Our target was corrinoid adenosyltransferase from Bacteroidota.

Target sequence: MKVYTKTGDDGTTSLIGGKRVKKNNPRLETYGTIDELNSYLGLIASYHISTAIDEFILDIQKKLMLVSSHIANEDKKIVLPDIEINDITIIENKIDELSESLPTLNSFVIPGGSQTAAFCNITRTVCRRAERNLISLNEIANVSALHIQYFNRLSDFLFVLGRYSFVSSNLKEIYWNGK

Starting minibinder: SRAQELYRLAQDALDAGDSERFEEVLNEFDMNDEDSKYAVYALIAYAAQKEDKYLDIISEFLKRN

This is the structural model for those sequences.
Amino acid sequence: MKVYTKTGDDGTTSLIGGKRVKKNNPRLETYGTIDELNSYLGLIASYHISTAIDEFILDIQKKLMLVSSHIANEDKKIVLPDIEINDITIIENKIDELSESLPTLNSFVIPGGSQTAAFCNITRTVCRRAERNLISLNEIANVSALHIQYFNRLSDFLFVLGRYSFVSSNLKEIYWNGK
Amino acid sequence: SRAQELYRLAQDALDAGDSERFEEVLNEFDMNDEDSKYAVYALIAYAAQKEDKYLDIISEFLKRN
């Protein structure tokens, strides 16, 4: 059996709602980017920065799964729990907690320096793309403002987590001054 | 974990277009378990990329559980 079927060579893919759609459909773009983000969060958790951070990442992954389900539930025929304002406050509190351990940021931090920090920075760029996917999707469908806010705050968390993982491993951050 | 195993099996059934197998796997999720609940929620987005009938199967499962 061939590994390819030639279906979809015209720029369409699997059915949504019983119709074939274009591969660059905003809903499909959003699903794919959220799935990628979730996978990178799993990768970060595999470094085990701390048990508390691992548990926090798992909670984030669950919320991302929920967002994807709401996007797929466009007819609202499935009753689902949803993102609440407290979910955003929880991220803000974790940002503040981790930031207490960090030097004051007075210069541009060069991304990387360790695998964990590098993946946090990559994951942040994927998170920012997911947010833009949601904004684009909102132009043709109703997307919860809380979903967009959640992704915006999550990108702030990933920035702080990258710094935290680097500093907590007794490595020195690299600043943009050639040192 | 059992939820991660069932999730993978459910994805495999959806990829194969095997609705009978998908329903069999779906019915094994313990919806009193938090990880299982979120795994089933994640299947909604995955199934939506396949065929509408899988969303109907998930919807009926959730009504019962």
């Amino acid at each position: 059996m061939k590994v390819y079927t030639k279906t979809g060579d015209d720029g369409t893919t699997s059915l949504i709602g019983g119709k074939r759609v274009k591969k660059n459909n905003p809903r499909l773009e959003t699903y794919g980017t959220i799935d990628e983000l979730n996978s990178y969060l799993g990768l970060i958790a595999s470094y085990h920065i701390s048990t508390a951070i691992d548990e926090f990442i798992l909670d984030i992954q669950k919320k991302l799964m929920l967002v994807s389900s709401h996007i797929a539930n466009e007819d609202k025929k499935i009753v689902l729990p949803d993102i609440e304002i407290n979910d955003i406050t929880i991220i803000e509190n974790k940002i503040d907690e981790l930031s207490e351990s960090l030097p004051t940021l007075n210069s541009f931090v060069i991304p990387g320096g360790s695998q964990t920090a590098a993946f946090c920075n990559i994951t942040r760029t994927v998170c920012r793309r997911a947010e833009r996917n949601l904004i684009s999707l909102n132009e043709i469908a109703n997307v919860s403002a809380l979903h967009i806010q959640y992704f915006n705050r999550l990108s702030d968390f990933l920035f702080v987590l990258g710094r935290y993982s680097f500093v907590s491993s007794n490595l020195k951050e690299i600043y943009w001054n050639g040192k | 974990s059992r939820a991660q195993e069932l999730y993978r099996l459910a994805q495999d059934a959806l990829d194969a277009g095997d609705s009978e197998r998908f329903e069999e796997v779906l019915n094994e999720f313990d919806m009193n378990d938090e990880d299982s609940k979120y795994a089933v929620y994640a299947l909604i987005a995955y199934a939506a990329q396949k065929e509408d009938k899988y969303l109907d199967i998930i919807s009926e499962f959730l009504k019962r559980n």

None of these binders was made or tested; every structure and binding effect was computed.

## Candidate 1: four positions

We began with I44→T/A48→L/Q49→E/L62→Q. The binder's I44 rested against target S69, I78 and L80, and Q49 against L28 and Y31. A48 grazed target Y31 and A72, and L62 grazed I78.

This variant was predicted to bind more weakly than the start, which remained the current lead. L48 and Q62 gained contacts, but T44 lost target L80, and E49 only brushed its partners. Thinner packing may have outweighed the gains.

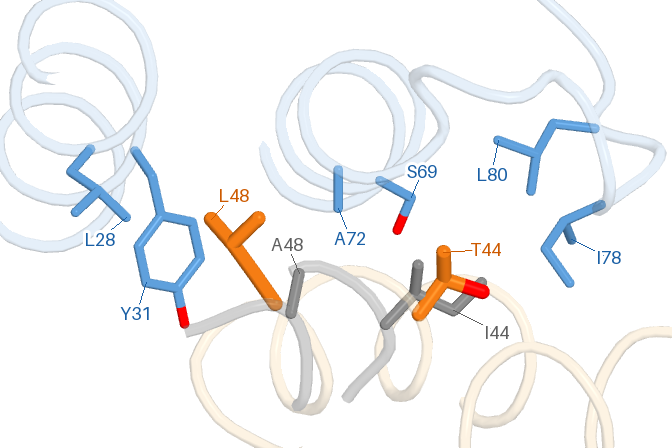
I44→T/A48→L near target L28, Y31, S69, A72, I78 and L80, with old side chains gray, new ones orange and target residues blue. These views use one predicted model apiece and draw its polar contacts as dashes; the discussion ignores those that don't recur across predictions.

## Candidate 2: position 38

Next came Y38→E, replacing a helix 3 ring that lay against target K62.

Introducing it lowered the predicted affinity. The glutamate formed a salt bridge with K62, while binder Q49 lost its packing on target L28. Apparently, pairing with the lysine's charge did not make up for the ring's broad contact.

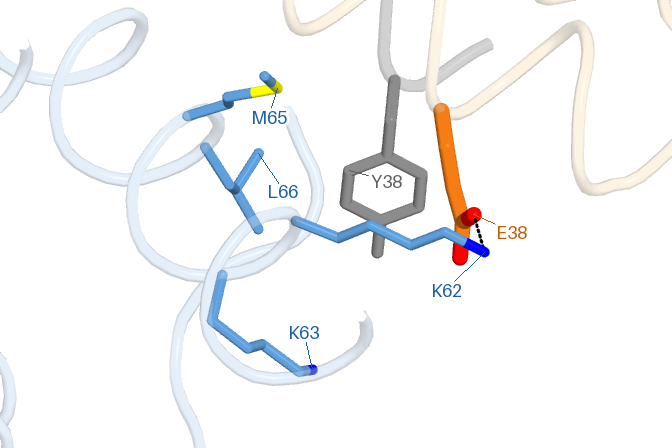
Y38→E beside target K62, K63, M65 and L66.

## Candidate 3: positions 38, 42 and 56

In Y38→F/A42→E/D56→E, the original residues respectively touched target K62, touched M65 and formed a salt bridge with K77.

The computed change in binding was a large decrease. No reliable bound arrangement emerged. A charge beside the greasy M65 was one suspect, but the swaps could not be separated.

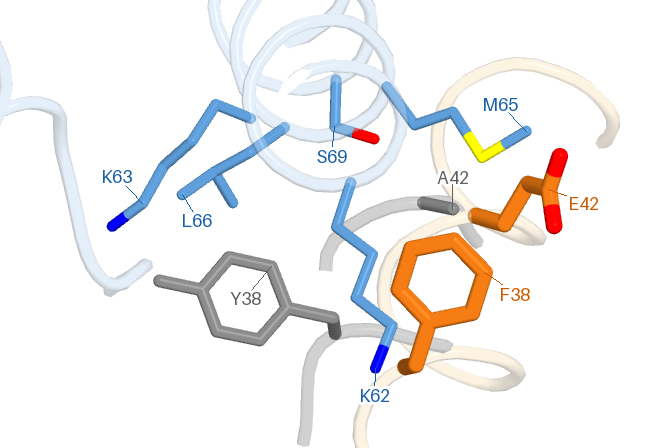
Y38→F/A42→E near target K62, M65 and L66.

## Candidate 4: positions 41, 42 and 56

Y41→L/A42→L/D56→E revisited the binder's contacts with target M65 and K77. It also replaced Y41, which lay against target L80 and P81 and hydrogen-bonded through its backbone to S69.

In silico, affinity declined steeply, and the binder's placement was uncertain. Both this candidate and the previous one enlarged A42 and lengthened D56, so either position might have had little room for change.

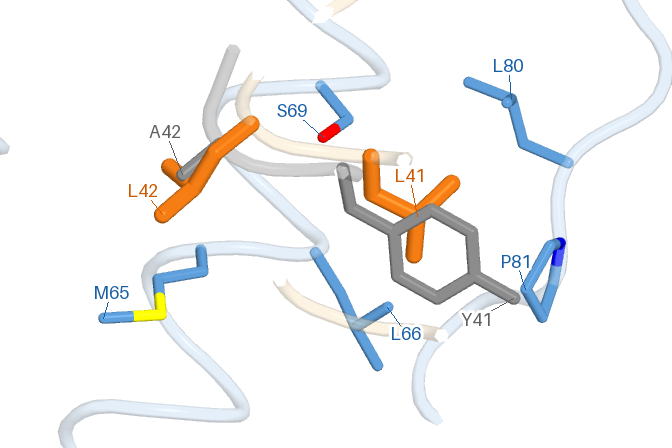
Y41→L/A42→L near target M65, L80 and P81.

## Candidate 5: position 45

A45→V enlarged a helix 3 alanine that sat against target S68.

The variant was a stronger predicted binder and became the current lead. Valine kept S68 and reached target Y31, while binder L55 settled against target I78. The two extra methyl groups probably filled spare space.

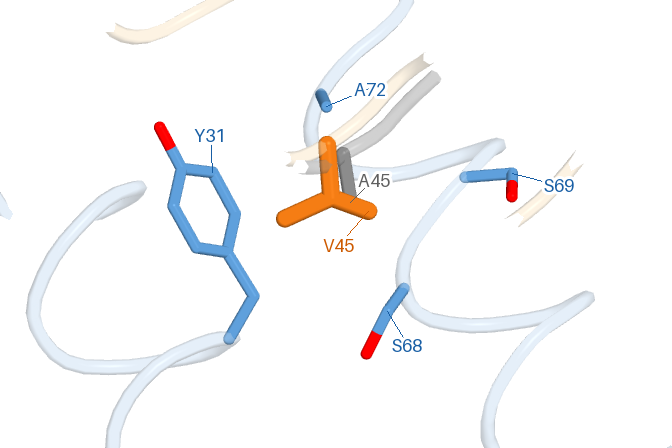
A45→V among target Y31, S68, S69 and A72.

## Candidate 6: position 59

On helix 4 we came to S59→L. The serine hydrogen-bonded to the backbone of target K77 and touched I78.

Introducing leucine sharply lowered the modelled affinity. It lay against both residues but could not make the hydrogen bond, and binder L55 lost its hold on I78. The small hydroxyl had likely been anchoring this target loop.

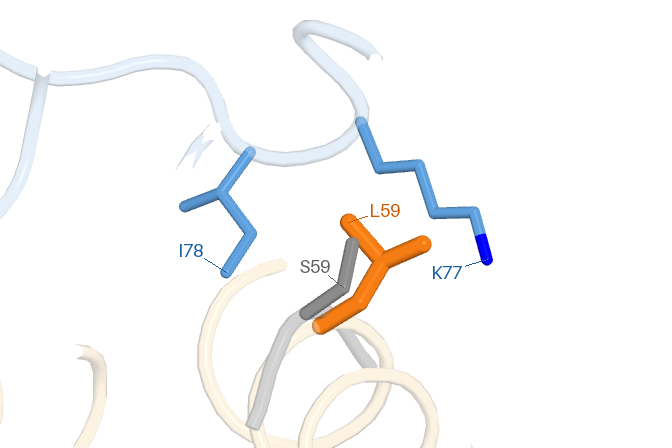
S59→L beside target K77 and I78.

## Candidate 7: positions 48, 49, 52 and 56

Then came A48→I/Q49→H/D52→Q/D56→Y. The binder's A48 skimmed target S14 to I16 and A72, while Q49 touched L28 and Y31 and made a backbone hydrogen bond to S14. D52 and D56 both paired with target K77, with D52 also against G17 and near the like-charged D75.

Predicted binding fell heavily, leaving no dependable complex to inspect. Removing both acidic partners of K77 plausibly contributed.

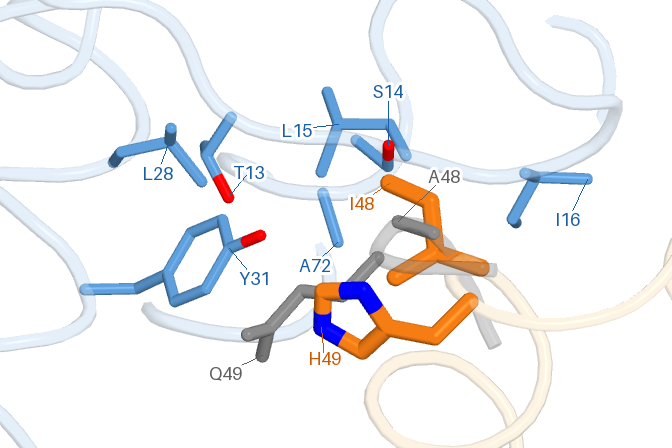
A48→I/Q49→H near target S14, L28, Y31 and A72.

## Candidate 8: positions 34, 38, 56 and 58

In E34→K/Y38→K/D56→V/I58→R, the binder's E34 had been brushing target K62, with Y38 lying against it. D56 paired with target K77, and I58 grazed I78.

Computed affinity dropped far below the current lead's, and the docking was unresolved. Adding positive charge opposite the target's lysines may well have caused repulsion.

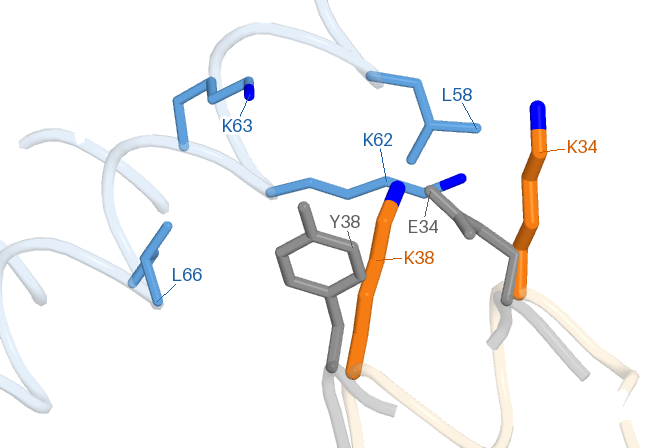
E34→K/Y38→K near target K62 and K63, with the variant laid onto the earlier design's pose.

## Candidate 9: position 44

I44→Y stood alone, replacing the helix 3 isoleucine nestled among target S69, I78 and L80.

This variant was predicted to be a much weaker binder. Tyrosine kept I78, reached A72 and hydrogen-bonded to N73, but left S69 and L80. Binder L55 also slipped off I78. Since threonine had lost L80 too, the site seemed to suit isoleucine's size and shape.

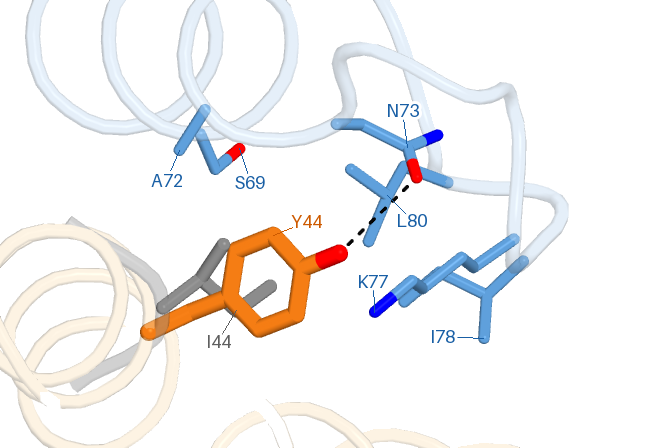
I44→Y among target S69, A72, N73, I78 and L80.

## Candidate 10: position 34

E34→D shortened a helix 3 acid that made only glancing contact with target K62.

The swap left predicted affinity about where it was and was not kept. Aspartate did form a salt bridge with K62, but such pairs often gain little when they must compete with water.

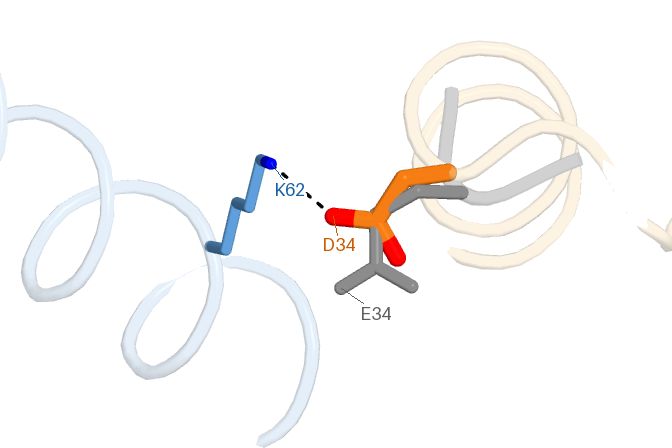
E34→D beside target K62.

## Candidate 11: positions 50, 52 and 55

K50→Y/D52→E/L55→M spanned a binder loop and helix 4. K50 shared a backbone hydrogen bond with target L15. D52 touched target G17 and paired with K77 near D75, and L55 rested on I78.

The predicted change was an increase, making this the current lead. Y50 traded the L15 bond for packing on G17, E52 kept the salt bridge, and M55 kept I78. Binder V45 also gained target S69. A ring against the exposed glycine backbone may have helped, though no swap was isolated.

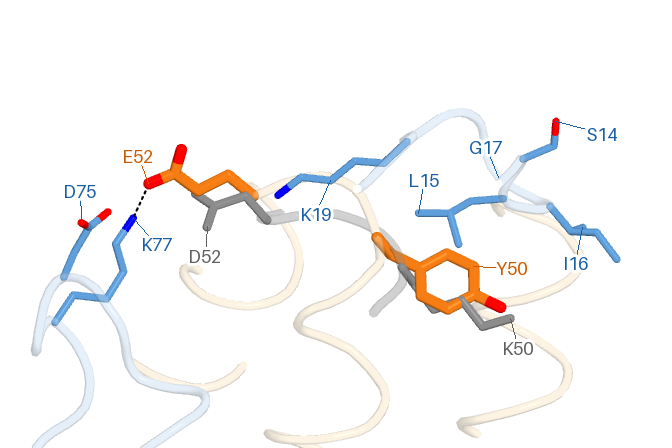
K50→Y/D52→E near target L15, G17, D75 and K77.

## Candidate 12: positions 38, 44, 49 and 62

We moved on to Y38→E/I44→L/Q49→H/L62→S. The binder's Y38 still lay on target K62, and I44 on S69, I78 and L80. Q49 now only skimmed target K19, L28 and Y31, as L62 did I78 to L80.

In silico, affinity declined greatly, with no trustworthy binding position. Y38→E had already been unfavorable alone, and reshaping I44 may have added to the cost.

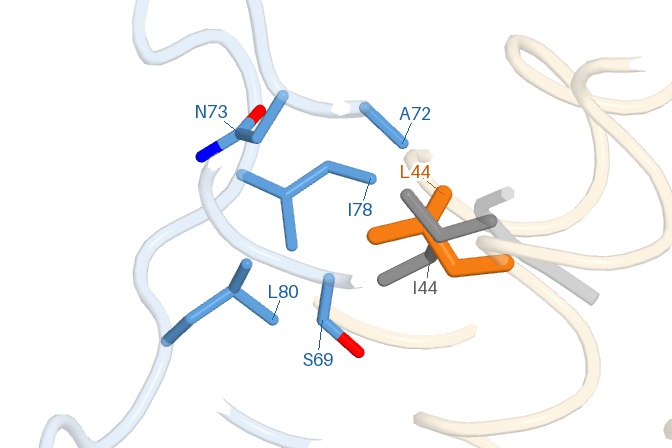
I44→L among target S69, I78 and L80.

## Candidate 13: position 51

E51→D shortened a binder loop residue with no lasting target contact.

The variant's predicted binding was much like the current lead's, so E51 stayed. Aspartate found no steady partner either, and the charge was unchanged.

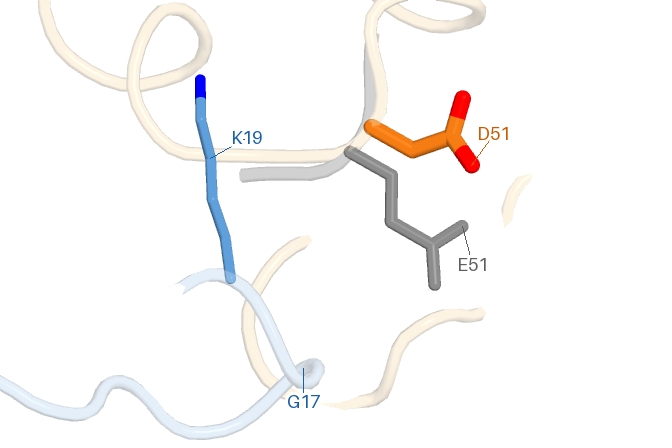
E51→D near target G17 and K19.

## Candidate 14: positions 15, 48, 49 and 62

D15→E/A48→S/Q49→E/L62→V changed residues that touched the target only lightly: D15 at I16 and G17, A48 at Y31 and A72, Q49 at K19, L28 and Y31, and L62 at I78 to L80.

Introducing these swaps raised the predicted affinity, and all were carried forward. E49 formed a salt bridge with target K19, a hydrogen bond to Y31 and a backbone hydrogen bond with R20. V62 packed against target I78, binder Y50 and E51 engaged target G18, and E15 and S48 stayed marginal.

The network around E49 was a tempting explanation. Yet the same swap had made none of those bonds in candidate 1, so its value probably depended on its neighbors.

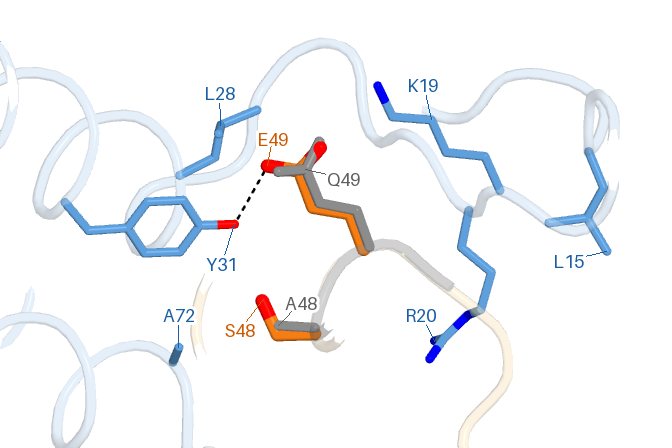
Q49→E/A48→S near target K19, R20, Y31 and A72.

## Candidate 15: position 11

Q11→V altered a helix 1 residue that had no regular contact with the target.

Computed binding was essentially unchanged, and the swap was set aside. Valine also stayed clear of the interface, which likely explained the indifference.

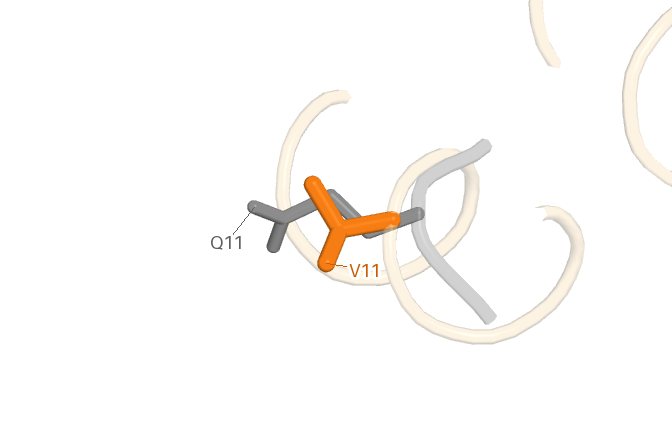
Q11→V, with no target residue close enough to draw.

## Candidate 16: positions 38, 41, 45 and 59

In Y38→R/Y41→H/V45→L/S59→Y, the binder's Y38 had covered target K62, and Y41 had covered M65, L66, L80 and P81. V45 sat among target Y31, S68 and A72, while S59 bonded to the K77 backbone.

Modelled affinity fell far below the current lead's, and no convincing complex formed. Bulk at 59 had been costly before, but any of these swaps could have contributed.

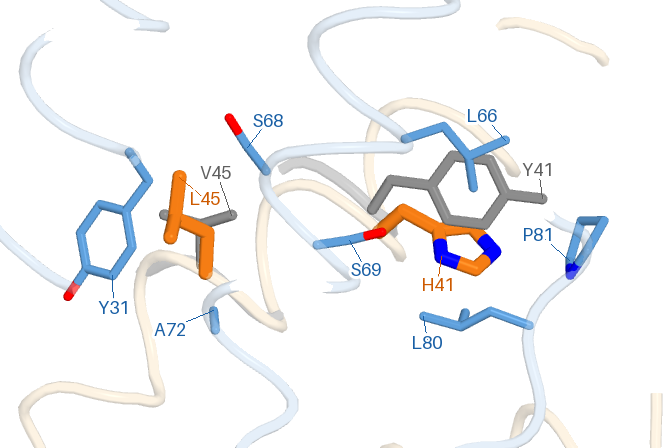
Y41→H/V45→L near target Y31, S68, L80 and P81, with the variant laid onto the earlier design's pose.

## Candidate 17: position 17

G17→A added a methyl group to the binder's own G17, a loop residue without a steady target partner.

The variant was predicted to bind about as well as the current lead, which stayed in place. Alanine made no lasting contact either.

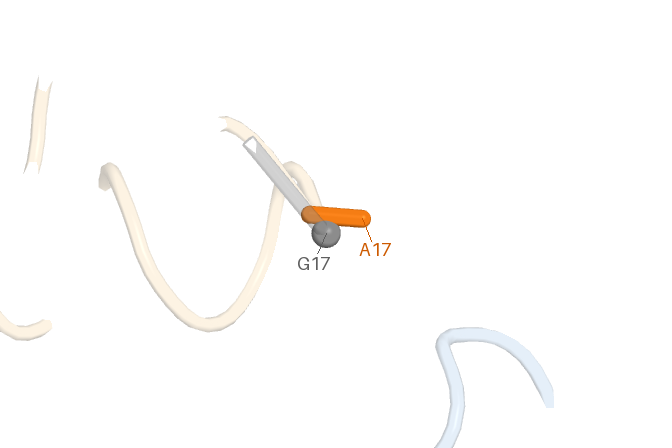
Binder G17→A, with no target residue close enough to draw.

## What the target asked for

Candidate 14 was the best design, with a confidently modelled interface and far better predicted binding than the start. It carried D15→E/A45→V/A48→S/Q49→E/K50→Y/D52→E/L55→M/L62→V.

Final sequence: SRAQELYRLAQDALEAGDSERFEEVLNEFDMNDEDSKYAVYALIVYASEYEEKYMDIISEFVKRN

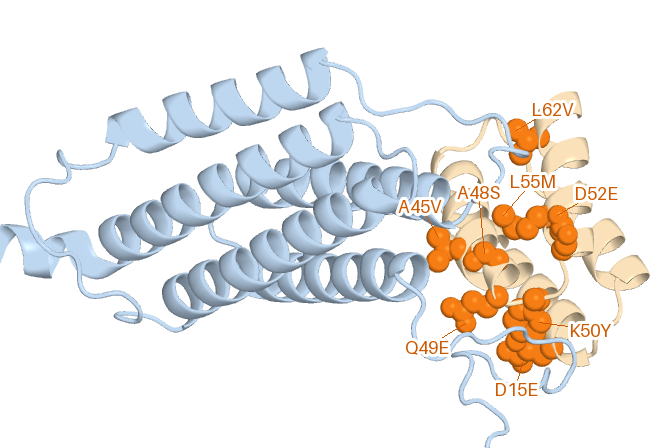
The final complex, with the target pale blue, the binder pale orange and side chains that differ from the start as orange spheres.

The predictions favored a closely fitted, largely nonpolar face on helix 3. Single swaps supported tyrosine at binder position 38 against target K62, isoleucine at 44 against S69, I78 and L80, and valine at 45 against Y31 and S68. Y41 and the small A42 covered target M65 and its surroundings, though they were only ever changed in groups.

On helix 4, the predictions favored serine at 59 for its bond to the target's K77 backbone, with nonpolar M55, I58 and V62 around target I78. The best design also set acids opposite the target's lysines, E34 at K62, E49 at K19, and E52 and D56 at K77, and laid Y50 against target G18 and K19.

What the predictions argued against was bulk at 44 or 59, trading the ring at 38 for a charge and, less certainly, enlarging A42, removing the acids around K77 or adding positive charge opposite K62.